The target is a DUF4258 domain-containing protein from the Patescibacteria group, possibly a single domain of it. Its binding site spans helices, strands and loops, mixing hydrophobic side chains with charged ones.

Target sequence: MKVVFTKHATKKFTDLKLLGVFLSRKKIFSIIDKPLRTDKSSDYPNVIACGELDQTHVILVVYKIEDDIITIITFFPGRKRRYLK

The starting minibinder, 93 residues long: QSAASRRDLLLFLENVADAFFEFVAKYLKRRIRRSGGGGGLSKEAAKRIVRELFEQYLEDIFSHLNSPPDPEIREAFRFLFEDEIDFLVDKLQ

Structure prediction before any mutation:
Amino acid sequence: MKVVFTKHATKKFTDLKLLGVFLSRKKIFSIIDKPLRTDKSSDYPNVIACGELDQTHVILVVYKIEDDIITIITFFPGRKRRYLK
Amino acid sequence: QSAASRRDLLLFLENVADAFFEFVAKYLKRRIRRSGGGGGLSKEAAKRIVRELFEQYLEDIFSHLNSPPDPEIREAFRFLFEDEIDFLVDKLQ
């Protein structure tokens, strides 16, 4: 299954790097593959996968699957206390 | 400007954003329409309003710093929080 990133998502790597947050495509793939939490209803048909970034933060990945293509729409870091119960 | 310095600013802004979003979310929850009709505020309009308010808030904060970040870094912060704002507004009911 092919994975593509939108222009918006691709820019996130650069902007987060400017802010001192370093992420890789491999990390994003791992979150989609084995998420801590998945929300398939709030932004249907988009899937929101939550993965660990560090001890205090998670990464939220918004993606969709169409015609065997996974499109990464965006991702952003967030506080664990906000996004994990 | 170092990556460590930008990381410290990010942590500070996250704390500010937490308080901002909590306050604004309570206010907006009362004004957002439940099912699309009526005289309430749409989620799309709410996103626009919250983005504008937070942008003004960030600029106010940046203007009071002794060593404000470059415009490129300020734009990166705006870009970062915009997605989180949209996500949080979408979850309001």
């Amino acid at each position: 299954m092919k994975v593509v990133f939108t222009k918006h998502a691709t820019k996130k790597f650069t902007d987060l790097k400017l802010l001192g947050v370093f992420l890789s495509r491999k990390k994003i793939f791992s979150i989609i593959d084995k998420p801590l939490r998945t929300d398939k209803s709030s932004d249907y048909p988009n899937v929101i996968a939550c993965g660990e970034l560090d001890q205090t933060h998670v990464i939220l990945v918004v993606y969709k699957i169409e015609d065997d293509i996974i499109t990464i729409i965006t991702f952003f870091p967030g506080r664990k206390r906000r996004y994990l119960k | 400007q170092s990556a460590a310095s930008r990381r410290d600013l990010l942590l500070f802004l996250e704390n500010v954003a937490d308080a901002f979003f909590e306050f604004v979310a309570k206010y907006l929850k009362r004004r957002i329409r439940r099912s699309g009709g009526g005289g309430g505020l749409s989620k799309e309009a709410a996103k626009r309003i919250v983005r504008e308010l937070f942008e003004q808030y960030l600029e106010d904060i940046f203007s009071h710093l002794n060593s404000p970040p470059d415009p490129e870094i300020r734009e990166a912060f705006r870009f970062l929080f915009e997605d989180e704002i949209d996500f949080l507004v979408d979850k309001l009911q």

All structures and effects on binding described here are computed, not measured. Each trial mutates the template, the best binder so far. Mutated residues always belong to the binder, and the partners they touch to the target.

## Trial 1: Arg7, Leu10, Leu88

Asparagine goes in place of Arg7, methionine in place of Leu10, and glutamine in place of Leu88. Arg7 forms a salt bridge with Asp54, Leu10 grazes Leu19 and Val21, and Leu88 rests on Arg82. The predicted effect is strongly negative. No reliable binding arrangement emerges, and the mutations cannot be judged separately.

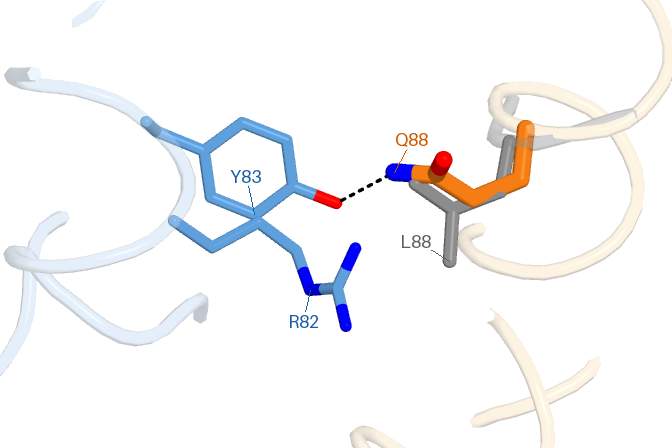
Glutamine in place of Leu88 near target Arg82 and Tyr83, with the old side chain gray, the new one orange and target residues blue. Throughout, dashed lines are the polar contacts of just the one model drawn; the discussion ignores those that don't recur across predictions.

## Trial 2: Glu14, Asp18, Phe79

This trial puts tryptophan in place of Glu14, leucine in place of Asp18, and methionine in place of Phe79. Glu14 contacts His57 and Arg79, Asp18 pairs with Arg79, Arg81 and Arg82, and Phe79 lies against the target's first helix. The combination is predicted to weaken binding. Its placement is uncertain, but removing two acids beside an arginine cluster is a plausible cause.

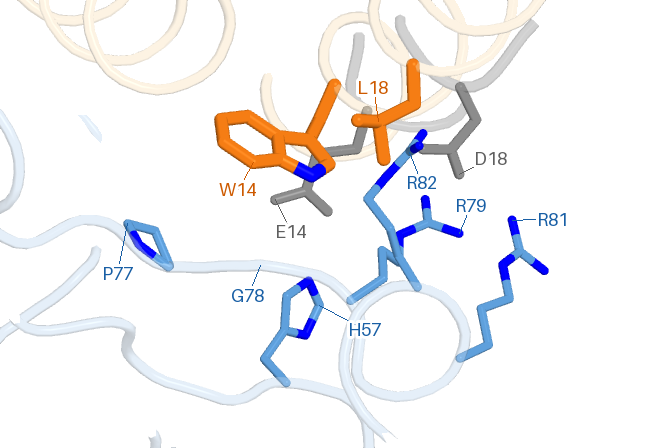
Leucine at 18 and tryptophan at 14, overlaid on the earlier pose near target His57, Arg79, Arg81 and Arg82.

## Trial 3: Arg6

Lysine is tried in place of Arg6, which hydrogen-bonds to the backbone of Leu18. The change is predicted to be tolerated, without gain, so the template stays. Lysine keeps the bond and touches Leu19, suggesting that either long, basic side chain serves.

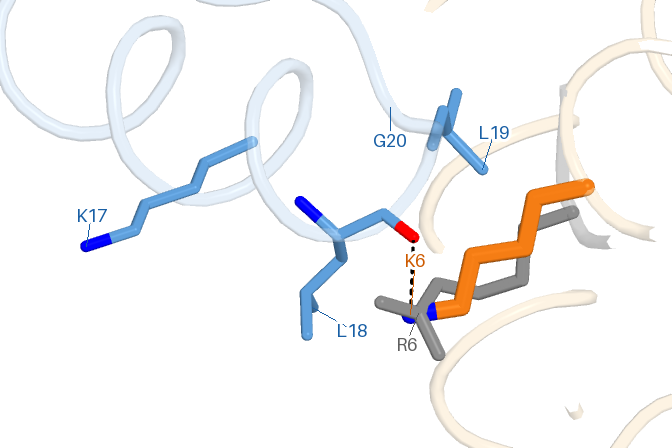
Lysine in place of Arg6 beside target Leu18 and Leu19.

## Trial 4: Arg7, Glu44

Tyrosine goes in place of Arg7, the partner of Asp54, and alanine in place of Glu44, which has no lasting target contact. The pair is predicted to strengthen binding and enters the template. Tyr7 hydrogen-bonds to Asp54, lies against Gly20 and Val21, and makes a backbone hydrogen bond with Leu19. Ala44 stays clear of the target, so the ring's packing is the likelier explanation, though it is not tested alone.

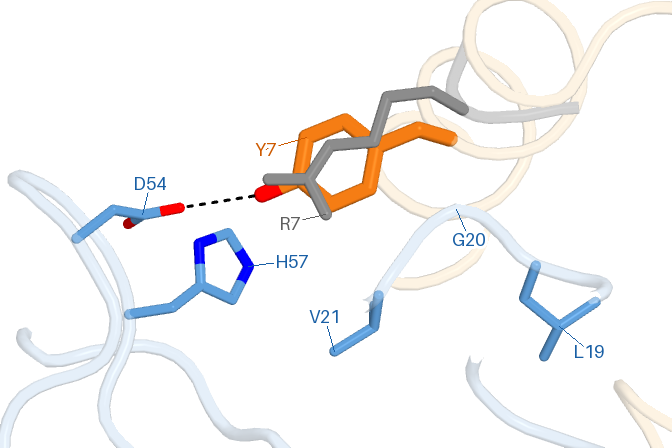
Tyrosine in place of Arg7 near target Leu19, Gly20, Val21 and Asp54.

## Trial 5: Asn15, Asp90, Lys91

Here we have aspartate in place of Asn15, asparagine in place of Asp90, and glutamine in place of Lys91. Asn15 hydrogen-bonds to Arg79, Asp90 sits near the like-charged Asp43, and Lys91 pairs with Asp39. The variant is a better predicted binder, and all three mutations carry forward. The binder's new Asp15 forms salt bridges with Arg79 and Arg81, Asn90 only brushes Asp43, and Gln91 hydrogen-bonds to Ser42. Added attraction and relieved repulsion may both contribute.

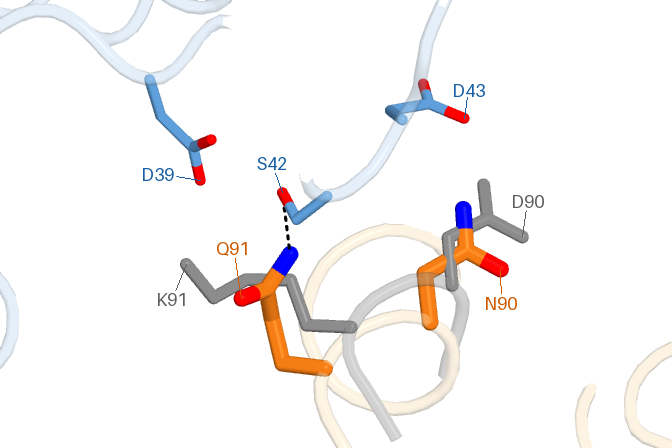
Glutamine at 91 and asparagine at 90 near target Asp39, Ser42 and Asp43.

## Trial 6: Phe87

Tyrosine is introduced in place of Phe87, which nestles among Ile48, Phe76 and Tyr83. This is predicted to be advantageous and is kept. Tyrosine retains those contacts and reaches Leu60, while binder Gln91 gains a hydrogen bond to Asp39. The slightly longer side chain probably fills this patch better.

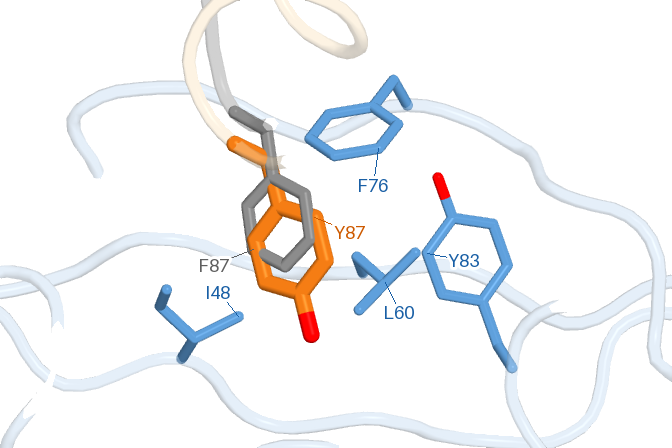
Tyrosine in place of Phe87 among target Ile48, Leu60, Phe76 and Tyr83.

## Trial 7: Glu75, Phe79, Asn90

The mutations are lysine in place of Glu75, serine in place of Phe79, and alanine in place of Asn90. Glu75 has no stable partner, Phe79 now only skims Lys11 and Asp15 of the target, and Asn90 hydrogen-bonds to Asp43. The variant scores above the template in predicted binding and replaces it.

Lys75 and Ser79 make little or no contact, while Ala90 rests on Asp43. Binder Tyr87 now touches and hydrogen-bonds to Asp39, as Gln91 loses its bonds to Asp39 and Ser42. A closer fit around Tyr87 may help, but no one mutation can be credited.

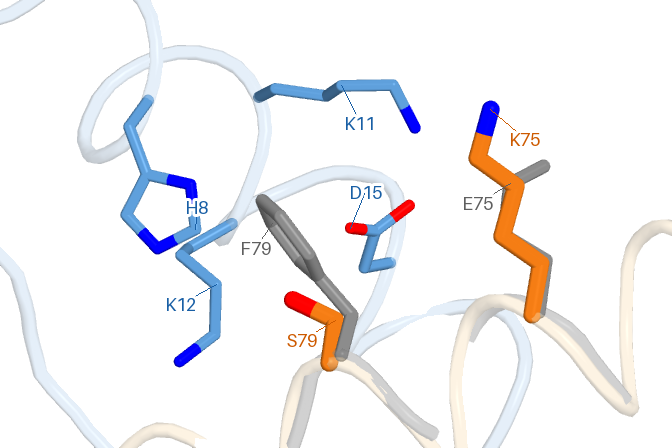
Serine at 79 and lysine at 75, with target His8, Lys11, Lys12 and Asp15.

## Trial 8: Ala76, Asp83, Glu84

Histidine goes in place of Ala76, serine in place of Asp83, and tyrosine in place of Glu84. Ala76 sits against the target's Asp15 and Leu19. Asp83 bonds to His8, Lys12 and Thr74, and Glu84 lies on Phe76 and hydrogen-bonds to Tyr83. The set is predicted to be severely damaging. No dependable complex is modelled; crowding at 76 and lost polar bonds are both possible causes.

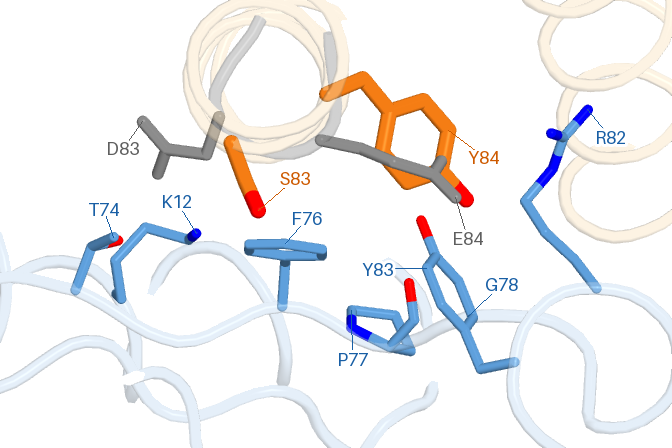
Serine at 83 and tyrosine at 84, overlaid on the earlier pose near target Lys12, Thr74, Phe76 and Tyr83.

## Trial 9: Ala76

Glutamate is tested in place of Ala76, the neighbor of target Asp15 and Leu19. It is predicted to weaken binding greatly. The binder docks differently, leaving Glu76 without a steady partner. A larger, negative side chain probably cannot fit between an aspartate and a leucine.

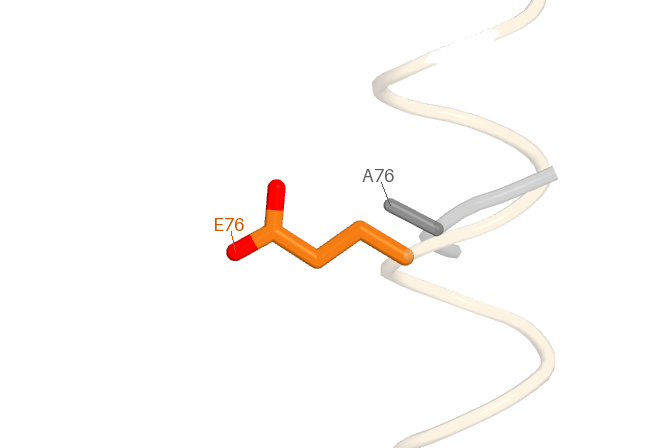
Glutamate in place of Ala76, with the old binder overlaid on the new pose and no target residue close enough to draw.

## Trial 10: Tyr7, Glu84

Phenylalanine goes in place of Tyr7, which covers Gly20 and Val21, and aspartate in place of Glu84, which engages Phe76 and Tyr83. The result is a poorer predicted binder. It adopts another orientation, in which neither new residue holds a target contact. The missing hydroxyl, the shorter acid, or both could be responsible.

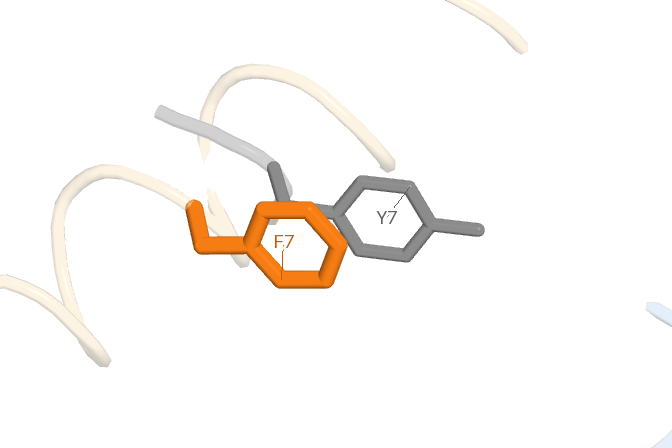
Phenylalanine in place of Tyr7, with the old binder overlaid on the new pose and no target residue close enough to draw.

## Trial 11: Phe21, Leu80, Asp83

This trial places histidine in place of Phe21, threonine in place of Leu80, and glutamine in place of Asp83. Phe21 grazes Arg82, Leu80 fits against Leu16, Leu19 and Pro77, and Asp83 links His8, Lys12 and Thr74. Predicted binding falls far below the template's. The binder finds no convincing placement, perhaps because it gives up hydrophobic bulk and a salt bridge together.

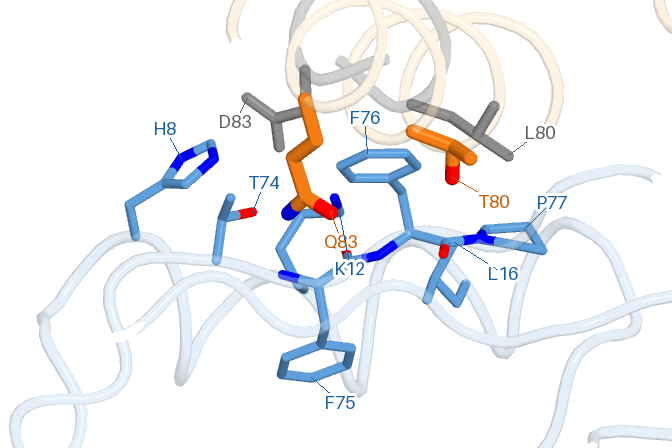
Glutamine at 83 and threonine at 80, overlaid on the earlier pose near target His8, Lys12, Leu16, Thr74 and Pro77.

## Trial 12: Phe21

Now histidine stands alone in place of Phe21, at the edge of Arg82. The predicted effect is negative, though milder than in trial 11, which implicates 80 or 83 in that larger loss. His21 still only grazes Arg82, but binder Asp18 loses its salt bridge to Arg79, and Tyr87 leaves Asp39. The effect seems indirect, and local contacts do not explain it.

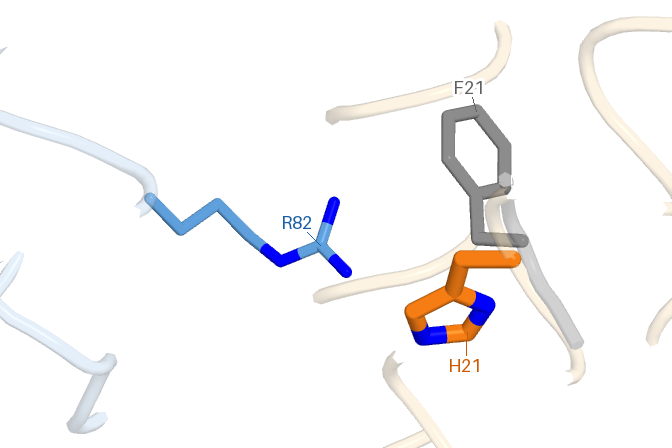
Histidine in place of Phe21 beside target Arg82.

## Trial 13: Arg6, Glu14, Leu88

Threonine goes in place of Arg6, asparagine in place of Glu14, and phenylalanine in place of Leu88. Arg6 holds Leu18, Glu14 bonds to His57 and Arg79, and Leu88 lies on Arg82 and Tyr83. Predicted binding is essentially unchanged, and the template stays.

Thr6 touches Leu19, Asn14 keeps the His57 hydrogen bond, and Phe88 just reaches Arg82. Salt bridges to Arg81 are lost, perhaps offset by new contacts from binder Tyr7 and Leu11 to His57. A charge at 14 appears dispensable here.

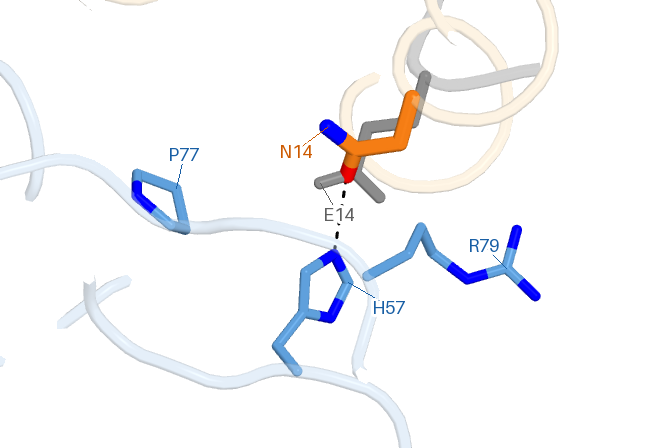
Asparagine in place of Glu14 near target His57, Pro77 and Arg79.

## Trial 14: Tyr87

Proline is put in place of Tyr87, which hydrogen-bonds to Asp39 and lies against Ile48, Phe76 and Tyr83. This is predicted to be highly damaging. No trustworthy arrangement results, probably because proline both removes the aromatic ring and disrupts the binder's third helix.

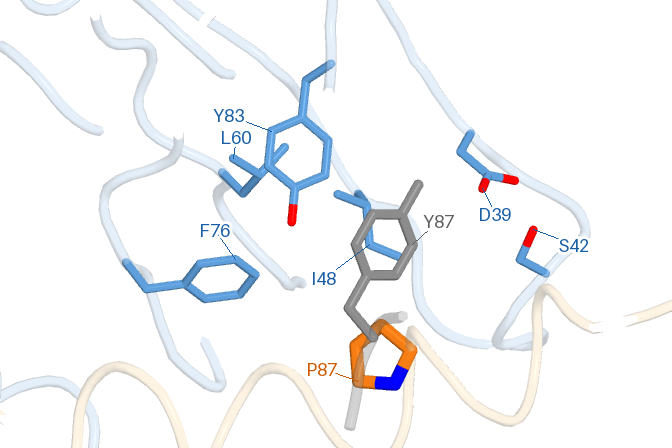
Proline in place of Tyr87, overlaid on the earlier pose near target Asp39, Ile48, Phe76 and Tyr83.

## Trial 15: Tyr87

Phenylalanine in place of Tyr87 removes only the hydroxyl, the group suited to bonding with Asp39. The variant scores far below the template in predicted binding. The ring still meets Ile48, Phe76 and Tyr83, but contact with Asp39 disappears, and binder Ala90 leaves Asp43. As in trial 6, the hydroxyl appears to improve the fit, although these contacts hardly account for so large a drop.

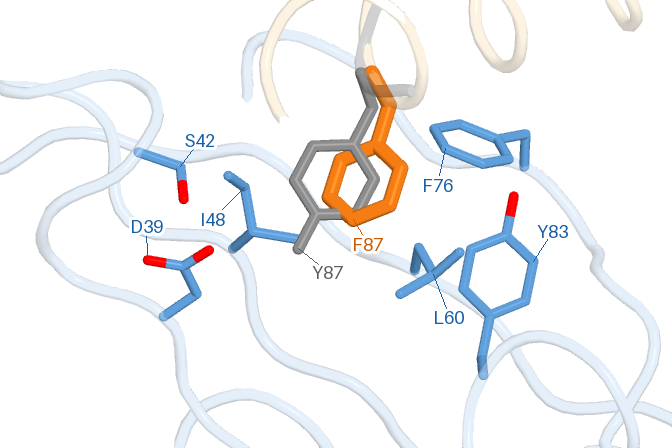
Phenylalanine in place of Tyr87 near target Asp39, Ile48, Phe76 and Tyr83.

## Trial 16: Val50

Glycine goes in place of Val50, a second-helix residue with no persistent target contact. The predicted effect is neutral, and the mutation is not kept. Gly50 also stays off the target. Elsewhere, the Asp39 hydrogen bond passes from binder Tyr87 to Gln91, so that bond alone may not explain tyrosine's advantage.

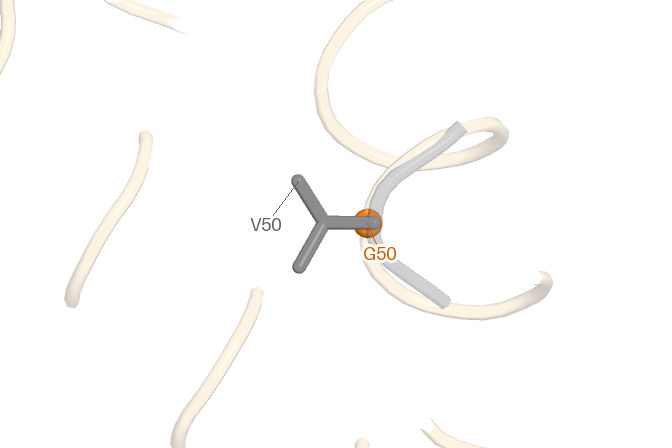
Glycine in place of Val50, with no target residue close enough to draw.

## The final design

The best design is the template from trial 7, a far better predicted binder than the start, with a confidently modelled interface. It carries Tyr7, Asp15, Ala44, Lys75, Ser79, Tyr87, Ala90 and Gln91.

Final sequence: QSAASRYDLLLFLEDVADAFFEFVAKYLKRRIRRSGGGGGLSKAAAKRIVRELFEQYLEDIFSHLNSPPDPEIRKAFRSLFEDEIDYLVAQLQ

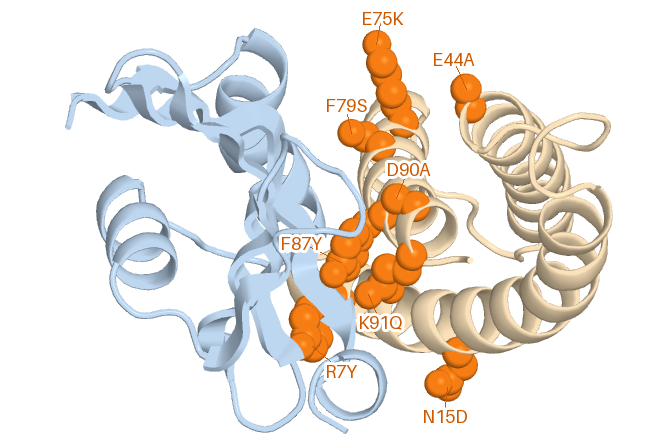
The final complex, with the target pale blue, the binder pale orange and side chains that differ from the start as orange spheres.

## What this target wants

On the binder's first helix, the predictions favor tyrosine at 7 against target Gly20 and Val21, and acids at 15 and 18 facing the target's arginine cluster. Phenylalanine is preferred to histidine at 21, while 6 and 14 accept some other polar residues.

On the third helix, the clearest predicted preferences are small alanine at 76 and tyrosine at 87, the latter against target Ile48, Phe76 and Tyr83. Combined mutations also support hydrophobic Leu80, Asp83 beside target Lys12, Glu84 beside target Tyr83, and an uncharged residue at 90 near target Asp43.

The predictions argue against glutamate at 76, proline or phenylalanine at 87, and, less certainly, hydrophobic replacements for the acids that face the target's arginines.